The site examined here, on an SRPBCC domain-containing protein from Actinomycetota, posed a problem of mixed chemistry. Its helices placed leucine and valine beside glycines and charged residues, its strands presented aromatic rings, and its loops carried both acidic and nonpolar groups. A small binder had to cover the greasy parts without stranding polar groups away from water or a partner.

The target sequence, possibly a single domain of the protein, was: MSHELRFERVFDAAPEEVFDALTHPDGLEEMYGLDEPGWIVQSGGEVRVGGLWRVAFGPSREELYRFVHKFGVIDRPRRIAYASKQTAPDGSSFETDVEITLEERDGKTLMTLVEKGFPSAGVRDLHEVGTPHAFDRVERFVRVRFSGERSGP

The starting design, a 63-residue minibinder, was: GDLPPEERERVVARILAAADKMVREDGYTDEQALTQVRAVVPDLPPDVVRRLRRVLAELAAAR

Here is the predicted structure of the unmutated complex.
């Protein structure tokens, strides 16, 4: 029995801007960063078809979550798909498949995310709660690029 | 950030319902459930985290 999540969000930005944020290493890292003492976020790897992007994050070195995204589709500006292996500090893990589509709507972007393969309804429900907050952080990243892109004098 | 009090309590209730399901139905320990909460909702205020830990520990003790 497979558990899945569907999430929709309208961004006040062009599809290319949203897409670029979601495929930029710094944009991806924004989903996991927290401005708290001791919070760790470290990422690396490649955002390309067949590439692996990795992030380690958490409240201390003893409590690190490790996510690995393996990208299968990067079709600018419309579609991103990847497998996400999510490993908890105790070493337990599960893998989901994520698909994000972006459609232009009156100068804005409708993003649709579908994530499949959660190990339980409870885990899926937690992700449903957390997904809007992760994309709030992505939206801040997009806004900074759109309104405050000041690369120099 | 800070949510309006009504919205914050709605979010906490959804988290508790999901974590309770993990502990009661899916075989997770209270610590494993809290670990998943922190992975996907990492910016919860400290008082909320303390409350979640207490409630989940009580659920685990009832097993």
């Amino acid at each position: 029995m497979s558990h899945e999540l569907r999430f929709e969000r309208v961004f006040d930005a062009a599809p290319e801007e949203v897409f670029d944020a979601l495929t930029h290493p710094d944009g991806l890292e924004e989903m996991y960063g927290l401005d708290e003492p001791g919070w760790i976020v470290q990422s690396g790897g490649e955002v390309r078809v067949g590439g692996l992007w990795r992030v380690a994050f958490g409240p201390s070195r003893e409590e690190l979550y490790r996510f690995v995204h393996k990208f299968g589709v990067i079709d600018r500006p419309r579609r991103i798909a990847y497998a996400s292996k999510q490993t908890a500090p105790d070493g337990s893990s599960f893998e989901t498949d994520v698909e994000i589509t972006l459609e232009e709507r009156d100068g804005k972007t409708l993003m649709t995310l579908v994530e499949k393969g959660f190990p339980s309804a409870g885990v899926r429900d937690l992700h449903e709660v957390g997904t809007p907050h992760a994309f709030d952080r992505v939206e801040r990243f997009v806004r900074v690029r759109f309104s405050g892109e000041r690369s120099g004098p | 950030g800070d949510l309006p009090p009504e919205e914050r309590e709605r979010v906490v209730a959804r988290i508790l319902a999901a974590a309770d399901k993990m502990v009661r139905e899916d075989g997770y320990t209270d610590e494993q459930a809290l670990t998943q909460v922190r992975a996907v909702v990492p910016d919860l205020p400290p008082d909320v985290v303390r409350r979640l830990r207490r409630v989940l520990a009580e659920l685990a003790a009832a097993r």

All structures and outcomes below were computed, and binding was never measured. A script chose each replacement and applied it to the running best, against which the mutant was then compared. At the outset, the binder's first helix lay along the target from Ser120 to Val129, while its second reached target Tyr65, Leu126, Trp39 and Leu34.

## Ala39 to Lys

Binder Ala39, in the second helix, rested against Tyr65 on a target strand and was changed to Lys. The mutant was predicted to bind far worse. Lysine still met Tyr65 and also reached target Phe57, but it formed no salt bridge. A long, charged side chain was probably hard to accommodate among these rings.

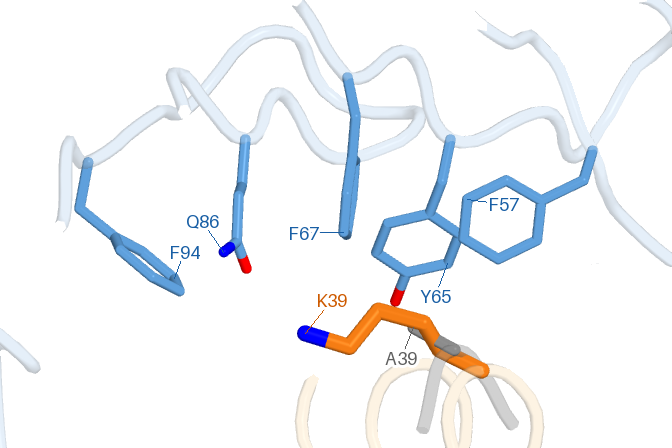
Binder Ala39 to Lys near target Phe57, Tyr65 and Phe67, with the old side chain gray, the new one orange and target residues blue. Dashes in these pictures mark polar contacts in a single prediction; the text counts only contacts that most of the models share.

## Met22 to Ala

Met22, in the binder's first helix, lay across target Gly122, Val123 and Leu126. With Ala in its place, the design came out far behind in the prediction. No reliable bound arrangement emerged, so the new contacts could not be read. A methyl group was presumably too short to cover this nonpolar patch.

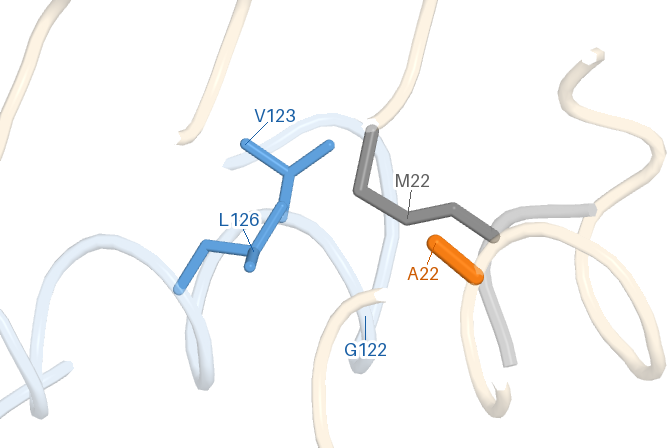
Binder Met22 to Ala, with target Gly122, Val123 and Leu126.

## Met22 to Phe

The same methionine, covering target Gly122, Val123 and Leu126, was next exchanged for Phe. This mutant was expected to be a much weaker binder, and its placement on the target was uncertain. Together with the alanine result, this suggested that nonpolar character was not enough: the patch seemed to need a side chain both long and flexible.

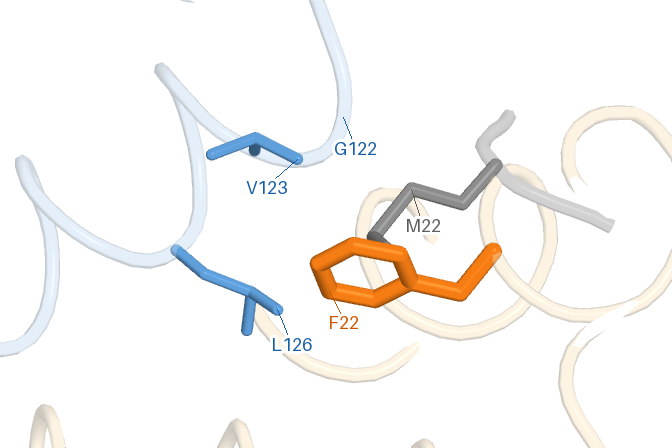
Binder Met22 to Phe, shown against target Gly122, Val123 and Leu126.

## Asp26 to Asn

Binder Asp26, at the end of the first helix, touched and hydrogen-bonded to Ser120 in a target loop. Its replacement by Asn was computed to be highly unfavorable, and the model could not dock the mutant with confidence. Asparagine keeps the size of aspartate but loses the charge. Because Ser120 lies just before a target helix, where exposed backbone NH groups attract anions, that charge may have been important.

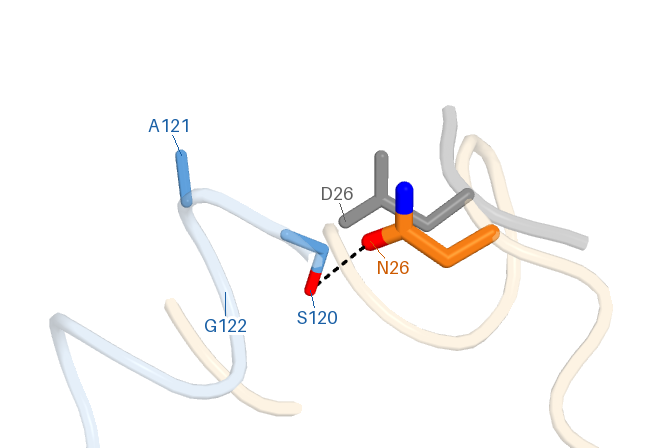
Binder Asp26 to Asn beside target Ser120, Ala121 and Gly122.

## Ala18 to Leu

Ala18, in the binder's first helix, sat against target Asp125 and Leu126 and was changed to Leu. The mutant was predicted to bind worse. Leucine kept the same partners, but binder Lys21 lost its salt bridge to target Asp125 and its contacts with Ala121 and Gly122. The extra bulk probably nudged the two helices apart.

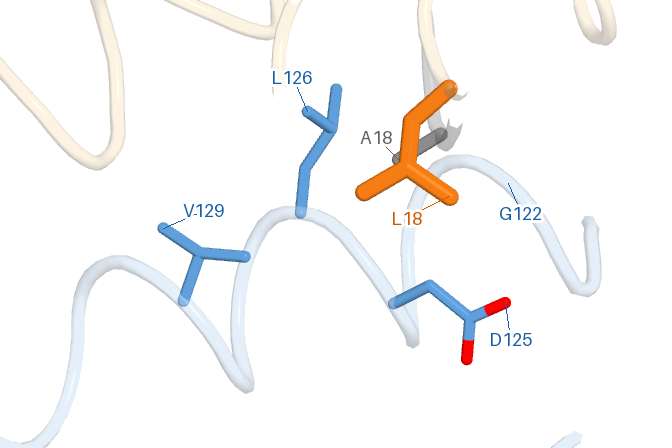
Binder Ala18 to Leu, with target Gly122, Asp125, Leu126 and Val129.

## Gln36 to Asn

Binder Gln36, in the second helix, only grazed target Ala88, Phe94, Val123, Leu126 and His127. Shortening it to Asn left the design behind in the prediction. The new residue made a backbone hydrogen bond to target Tyr65, which did not account for the loss. Glutamine may have filled the space better, and asparagine is also less suited to a helix.

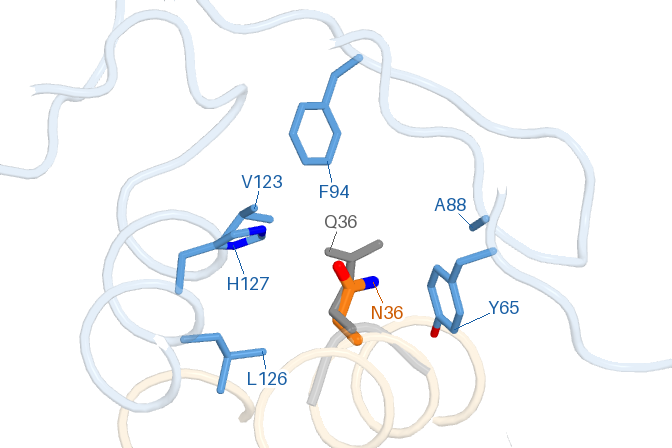
Binder Gln36 to Asn among target Tyr65, Ala88, Phe94, Val123, Leu126 and His127.

## Ala18 to Ser

Binder Ala18, in contact with target Asp125 and Leu126, was replaced by Ser. A much weaker binder was expected, and no dependable complex was obtained. Serine is barely larger than alanine, so the crowding proposed for leucine was an unlikely cause. Its hydroxyl may have been poorly satisfied against Leu126, or it may have weakened the binder's helix.

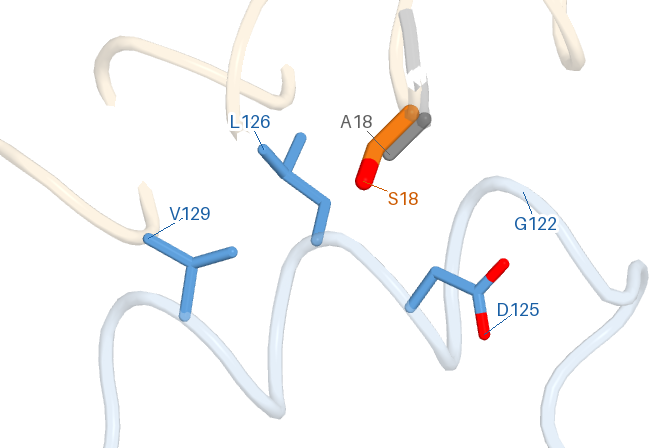
Binder Ala18 to Ser, facing target Gly122, Asp125, Leu126 and Val129.

## Val41 to Leu

Val41, in the binder's second helix, made only glancing contact with target Val129 and Gly130 and was changed to Leu. The mutant was predicted to bind better and became the running best. Leucine settled against both residues and reached target His133. Binder Val40 also gained contact with Gly130, while binder Ile15 lost Val129. The longer side chain probably filled the hollow that glycine leaves on a helix surface.

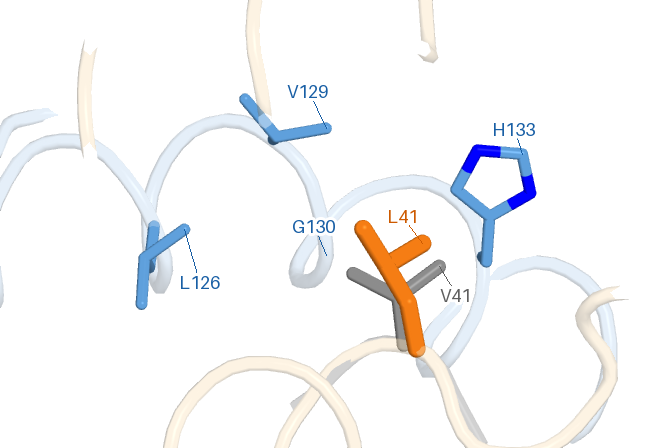
Binder Val41 to Leu, with target Leu126, Val129, Gly130 and His133.

## Ala39 to Phe

In the design now carrying Leu41, binder Ala39 still leaned on target Tyr65. Substituting Phe was computed to be strongly unfavorable. The ring touched target Phe57, Tyr65, Phe67 and His127, so the mutant suffered despite wider contact. Since a charged and an aromatic replacement had both fared badly, size seemed the common difficulty, although the contacts did not establish this.

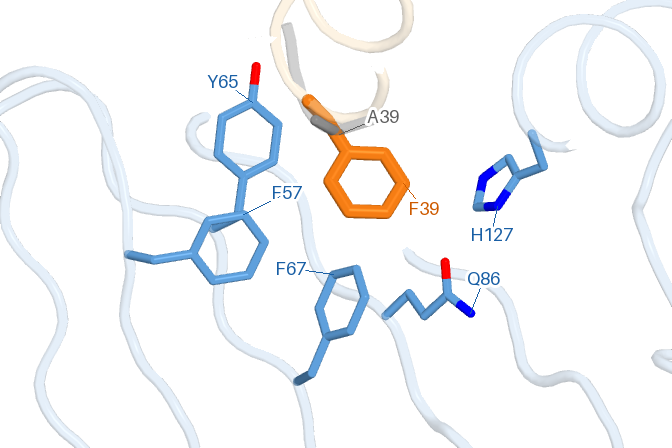
Binder Ala39 to Phe near target Phe57, Tyr65, Phe67 and His127.

## Gln36 to Tyr

Binder Gln36, which brushed target Ala88, Phe94, Val123 and Leu126, was changed to Tyr. The prediction put this mutant behind the running best. Tyrosine hydrogen-bonded to target Ser92 and lay against Phe94. Elsewhere, binder Arg38 gained contact with target Tyr65, and binder Val40 lost Gly130. With both a shorter and a bulkier residue disfavored, glutamine's length and flexibility appeared to suit the space.

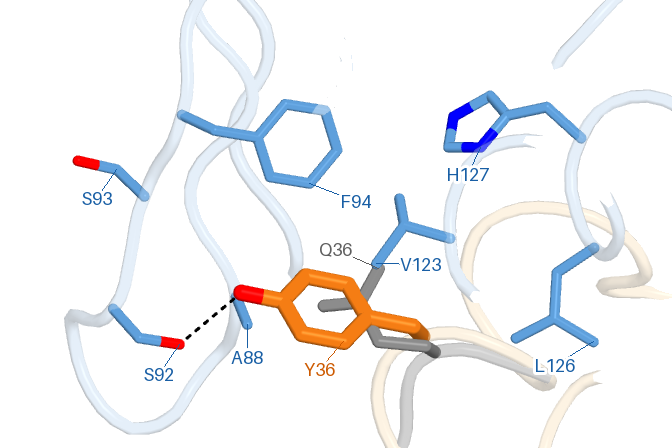
Binder Gln36 to Tyr, with target Ala88, Ser92, Phe94, Val123, Leu126 and His127.

## Ala18 to His

His was introduced in place of binder Ala18, opposite target Asp125 and Leu126. The mutant was predicted to bind far worse. Histidine retained these neighbors, but binder Lys21 again lost target Ala121, Gly122 and the salt bridge to Asp125. The ring seemed to combine the bulk of leucine with the polarity of serine.

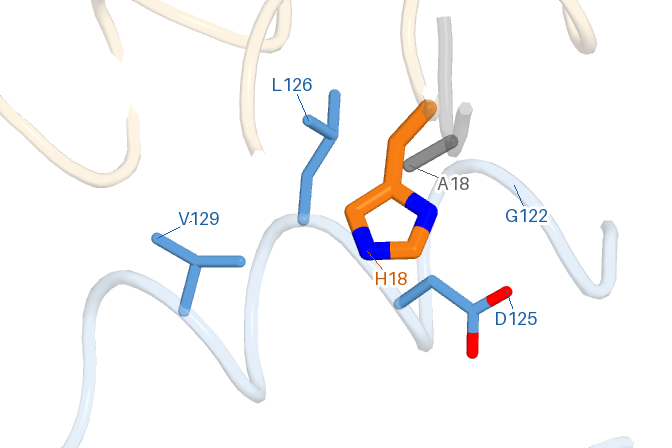
Binder Ala18 to His beside target Gly122, Asp125, Leu126 and Val129.

## Ala18 to Leu, with Leu41 present

Binder Ala18, still against target Asp125 and Leu126, was changed to Leu in the Leu41 background. As before, the result was expected to be a weaker binder. Leucine kept alanine's partners while binder Lys21 lost its salt bridge and neighboring contacts. All the variants at position 18 were consistent with a need for a small, nonpolar side chain.

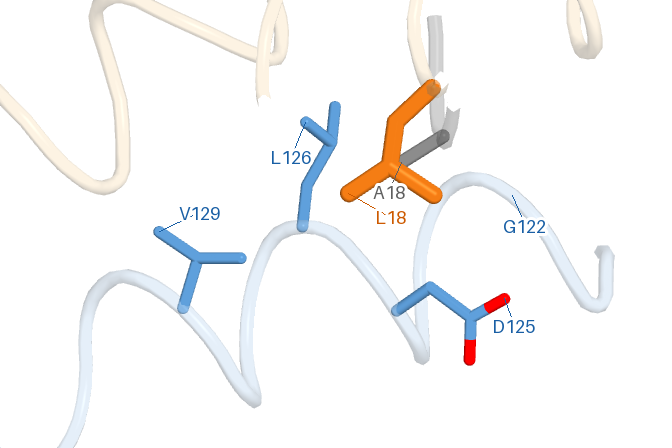
Binder Ala18 to Leu, drawn with target Gly122, Asp125, Leu126 and Val129.

## Asp43 to Phe

Asp43, at the end of the binder's second helix, touched Leu34 in a target loop and was replaced by Phe. This mutant came out ahead in the prediction and was carried forward along with Leu41. The ring occupied a different spot, against target Met31, Tyr32, Gly130 and Ala134. Covering this largely nonpolar surface, and removing a carboxylate from near acidic target Asp35 and Glu36, could both have helped.

The rest of the interface also shifted. Binder Ile15 regained target Val129, Asp26 formed a hydrogen bond to the backbone of target Gly122, and Arg38 met target Tyr65. Binder Val40 and Leu41 gave up Gly130, and Leu41 also left His133.

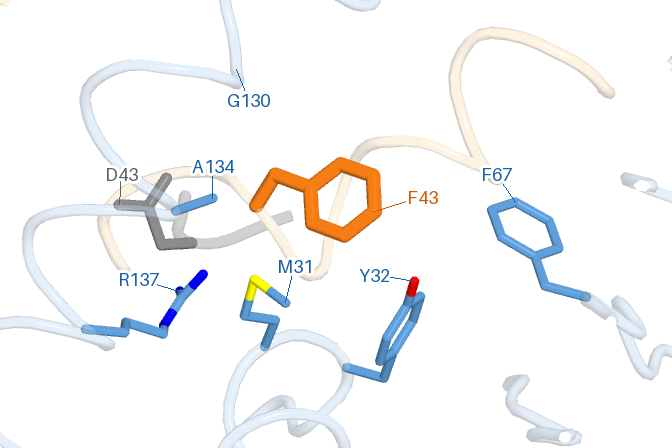
Binder Asp43 to Phe, with the old binder laid onto the new pose, near target Met31, Tyr32, Gly130 and Ala134.

## Pro42 to Ala

In this running best, binder Pro42 in the second helix contacted target Tyr32, Trp39 and Phe57, and its backbone hydrogen-bonded to Arg137. The change to Ala was computed to be favorable and was kept. Alanine preserved all these interactions. Binder Pro46 gained target Leu34, while binder Phe43 lost Met31. The contacts did not clearly explain the gain, but removing proline's ring may have let the helix end settle more easily.

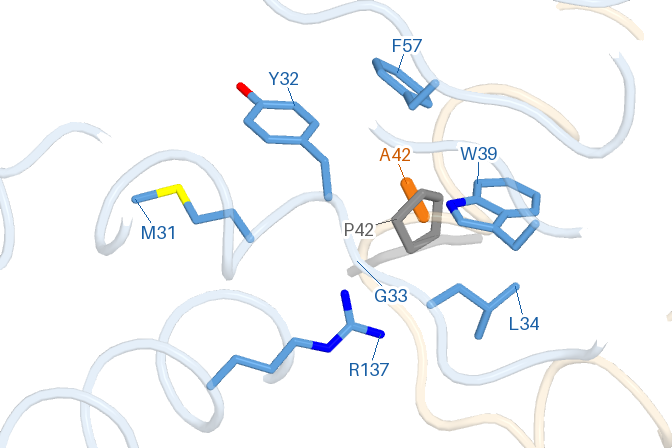
Binder Pro42 to Ala, with target Tyr32, Leu34, Trp39, Phe57 and Arg137.

## Leu44 to Tyr

Leu44, in the loop after the binder's second helix, engaged the target through a backbone hydrogen bond to Arg137. With Tyr at this position, the design was predicted to bind far worse. Tyrosine kept that bond, added hydrogen bonds to the backbone of target Leu126 and Gly130, and touched Val129, Gly130 and His133. However, binder Ala42 lost target Trp39 and binder Pro46 lost target Leu34. The ring may have wedged against the target helix and lifted this segment away from those partners.

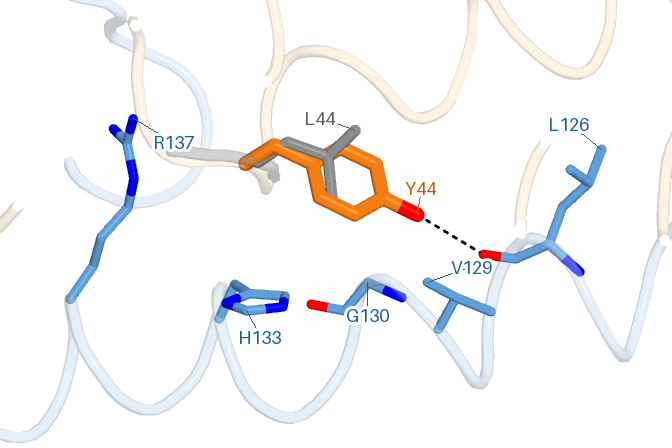
Binder Leu44 to Tyr, with target Leu126, Val129, Gly130, His133 and Arg137.

## Arg14 to Lys

Binder Arg14, in the first helix, lay against target Val129 and was changed to Lys. Predicted binding was essentially unchanged, and the running best kept Arg. Lysine made the same contact, probably because either residue can offer a stretch of hydrocarbon to valine.

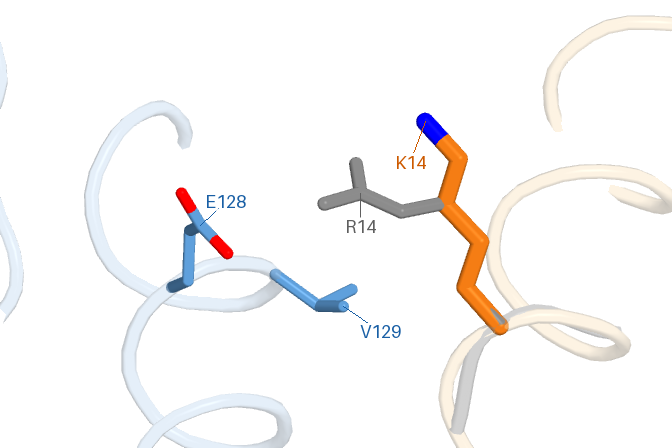
Binder Arg14 to Lys next to target Glu128 and Val129.

## The resulting design and the needs of the site

The best design overall combined Val41 to Leu, Pro42 to Ala and Asp43 to Phe. It was predicted to bind far better than the starting design, with a confidently modelled interface.

Its sequence was: GDLPPEERERVVARILAAADKMVREDGYTDEQALTQVRAVLAFLPPDVVRRLRRVLAELAAAR

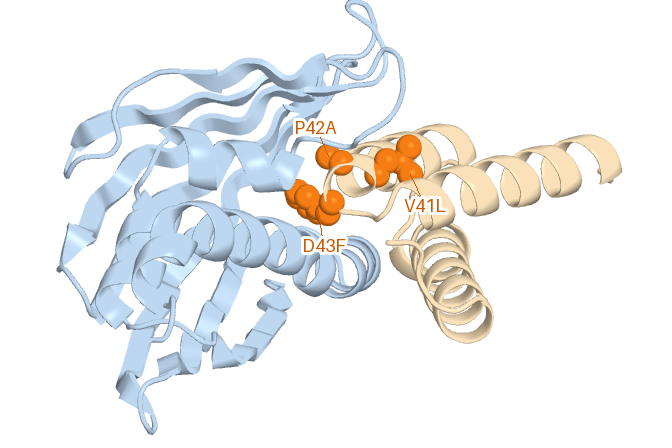
The whole final complex, with the target pale blue, the binder pale orange and the side chains that differ from the start as orange spheres.

Along the binder's first helix, the predictions favored a close fit: small, nonpolar Ala18 against target Asp125 and Leu126, flexible Met22 over Gly122 and Val123, and charged Asp26 at Ser120. Binder Lys21 paired with target Asp125, and the mutants that lost this bridge fell behind. Position 14 accepted either Arg or Lys.

In the second helix, the predictions favored Gln36, a small Ala39 against target Tyr65, and nonpolar residues at the helix end. There, Ala42 met target Tyr32, Trp39 and Phe57, and Phe43 covered Tyr32, Gly130 and Ala134. Leu41 was favorable when introduced, although it no longer made substantial target contact in the final model. Binder Ile15, Val37 and Val40 lay against target Leu126 and binder Arg53 formed a salt bridge with target Glu36, but these positions were not varied.

The predictions disfavored bulk at binder positions 18 and 39, a polar side chain at 18, a shorter or aromatic residue at 22 or 36, Asn at 26 and Tyr at 44. Added contacts were a poor guide by themselves, since several mutants touched more of the target and were still expected to bind worse.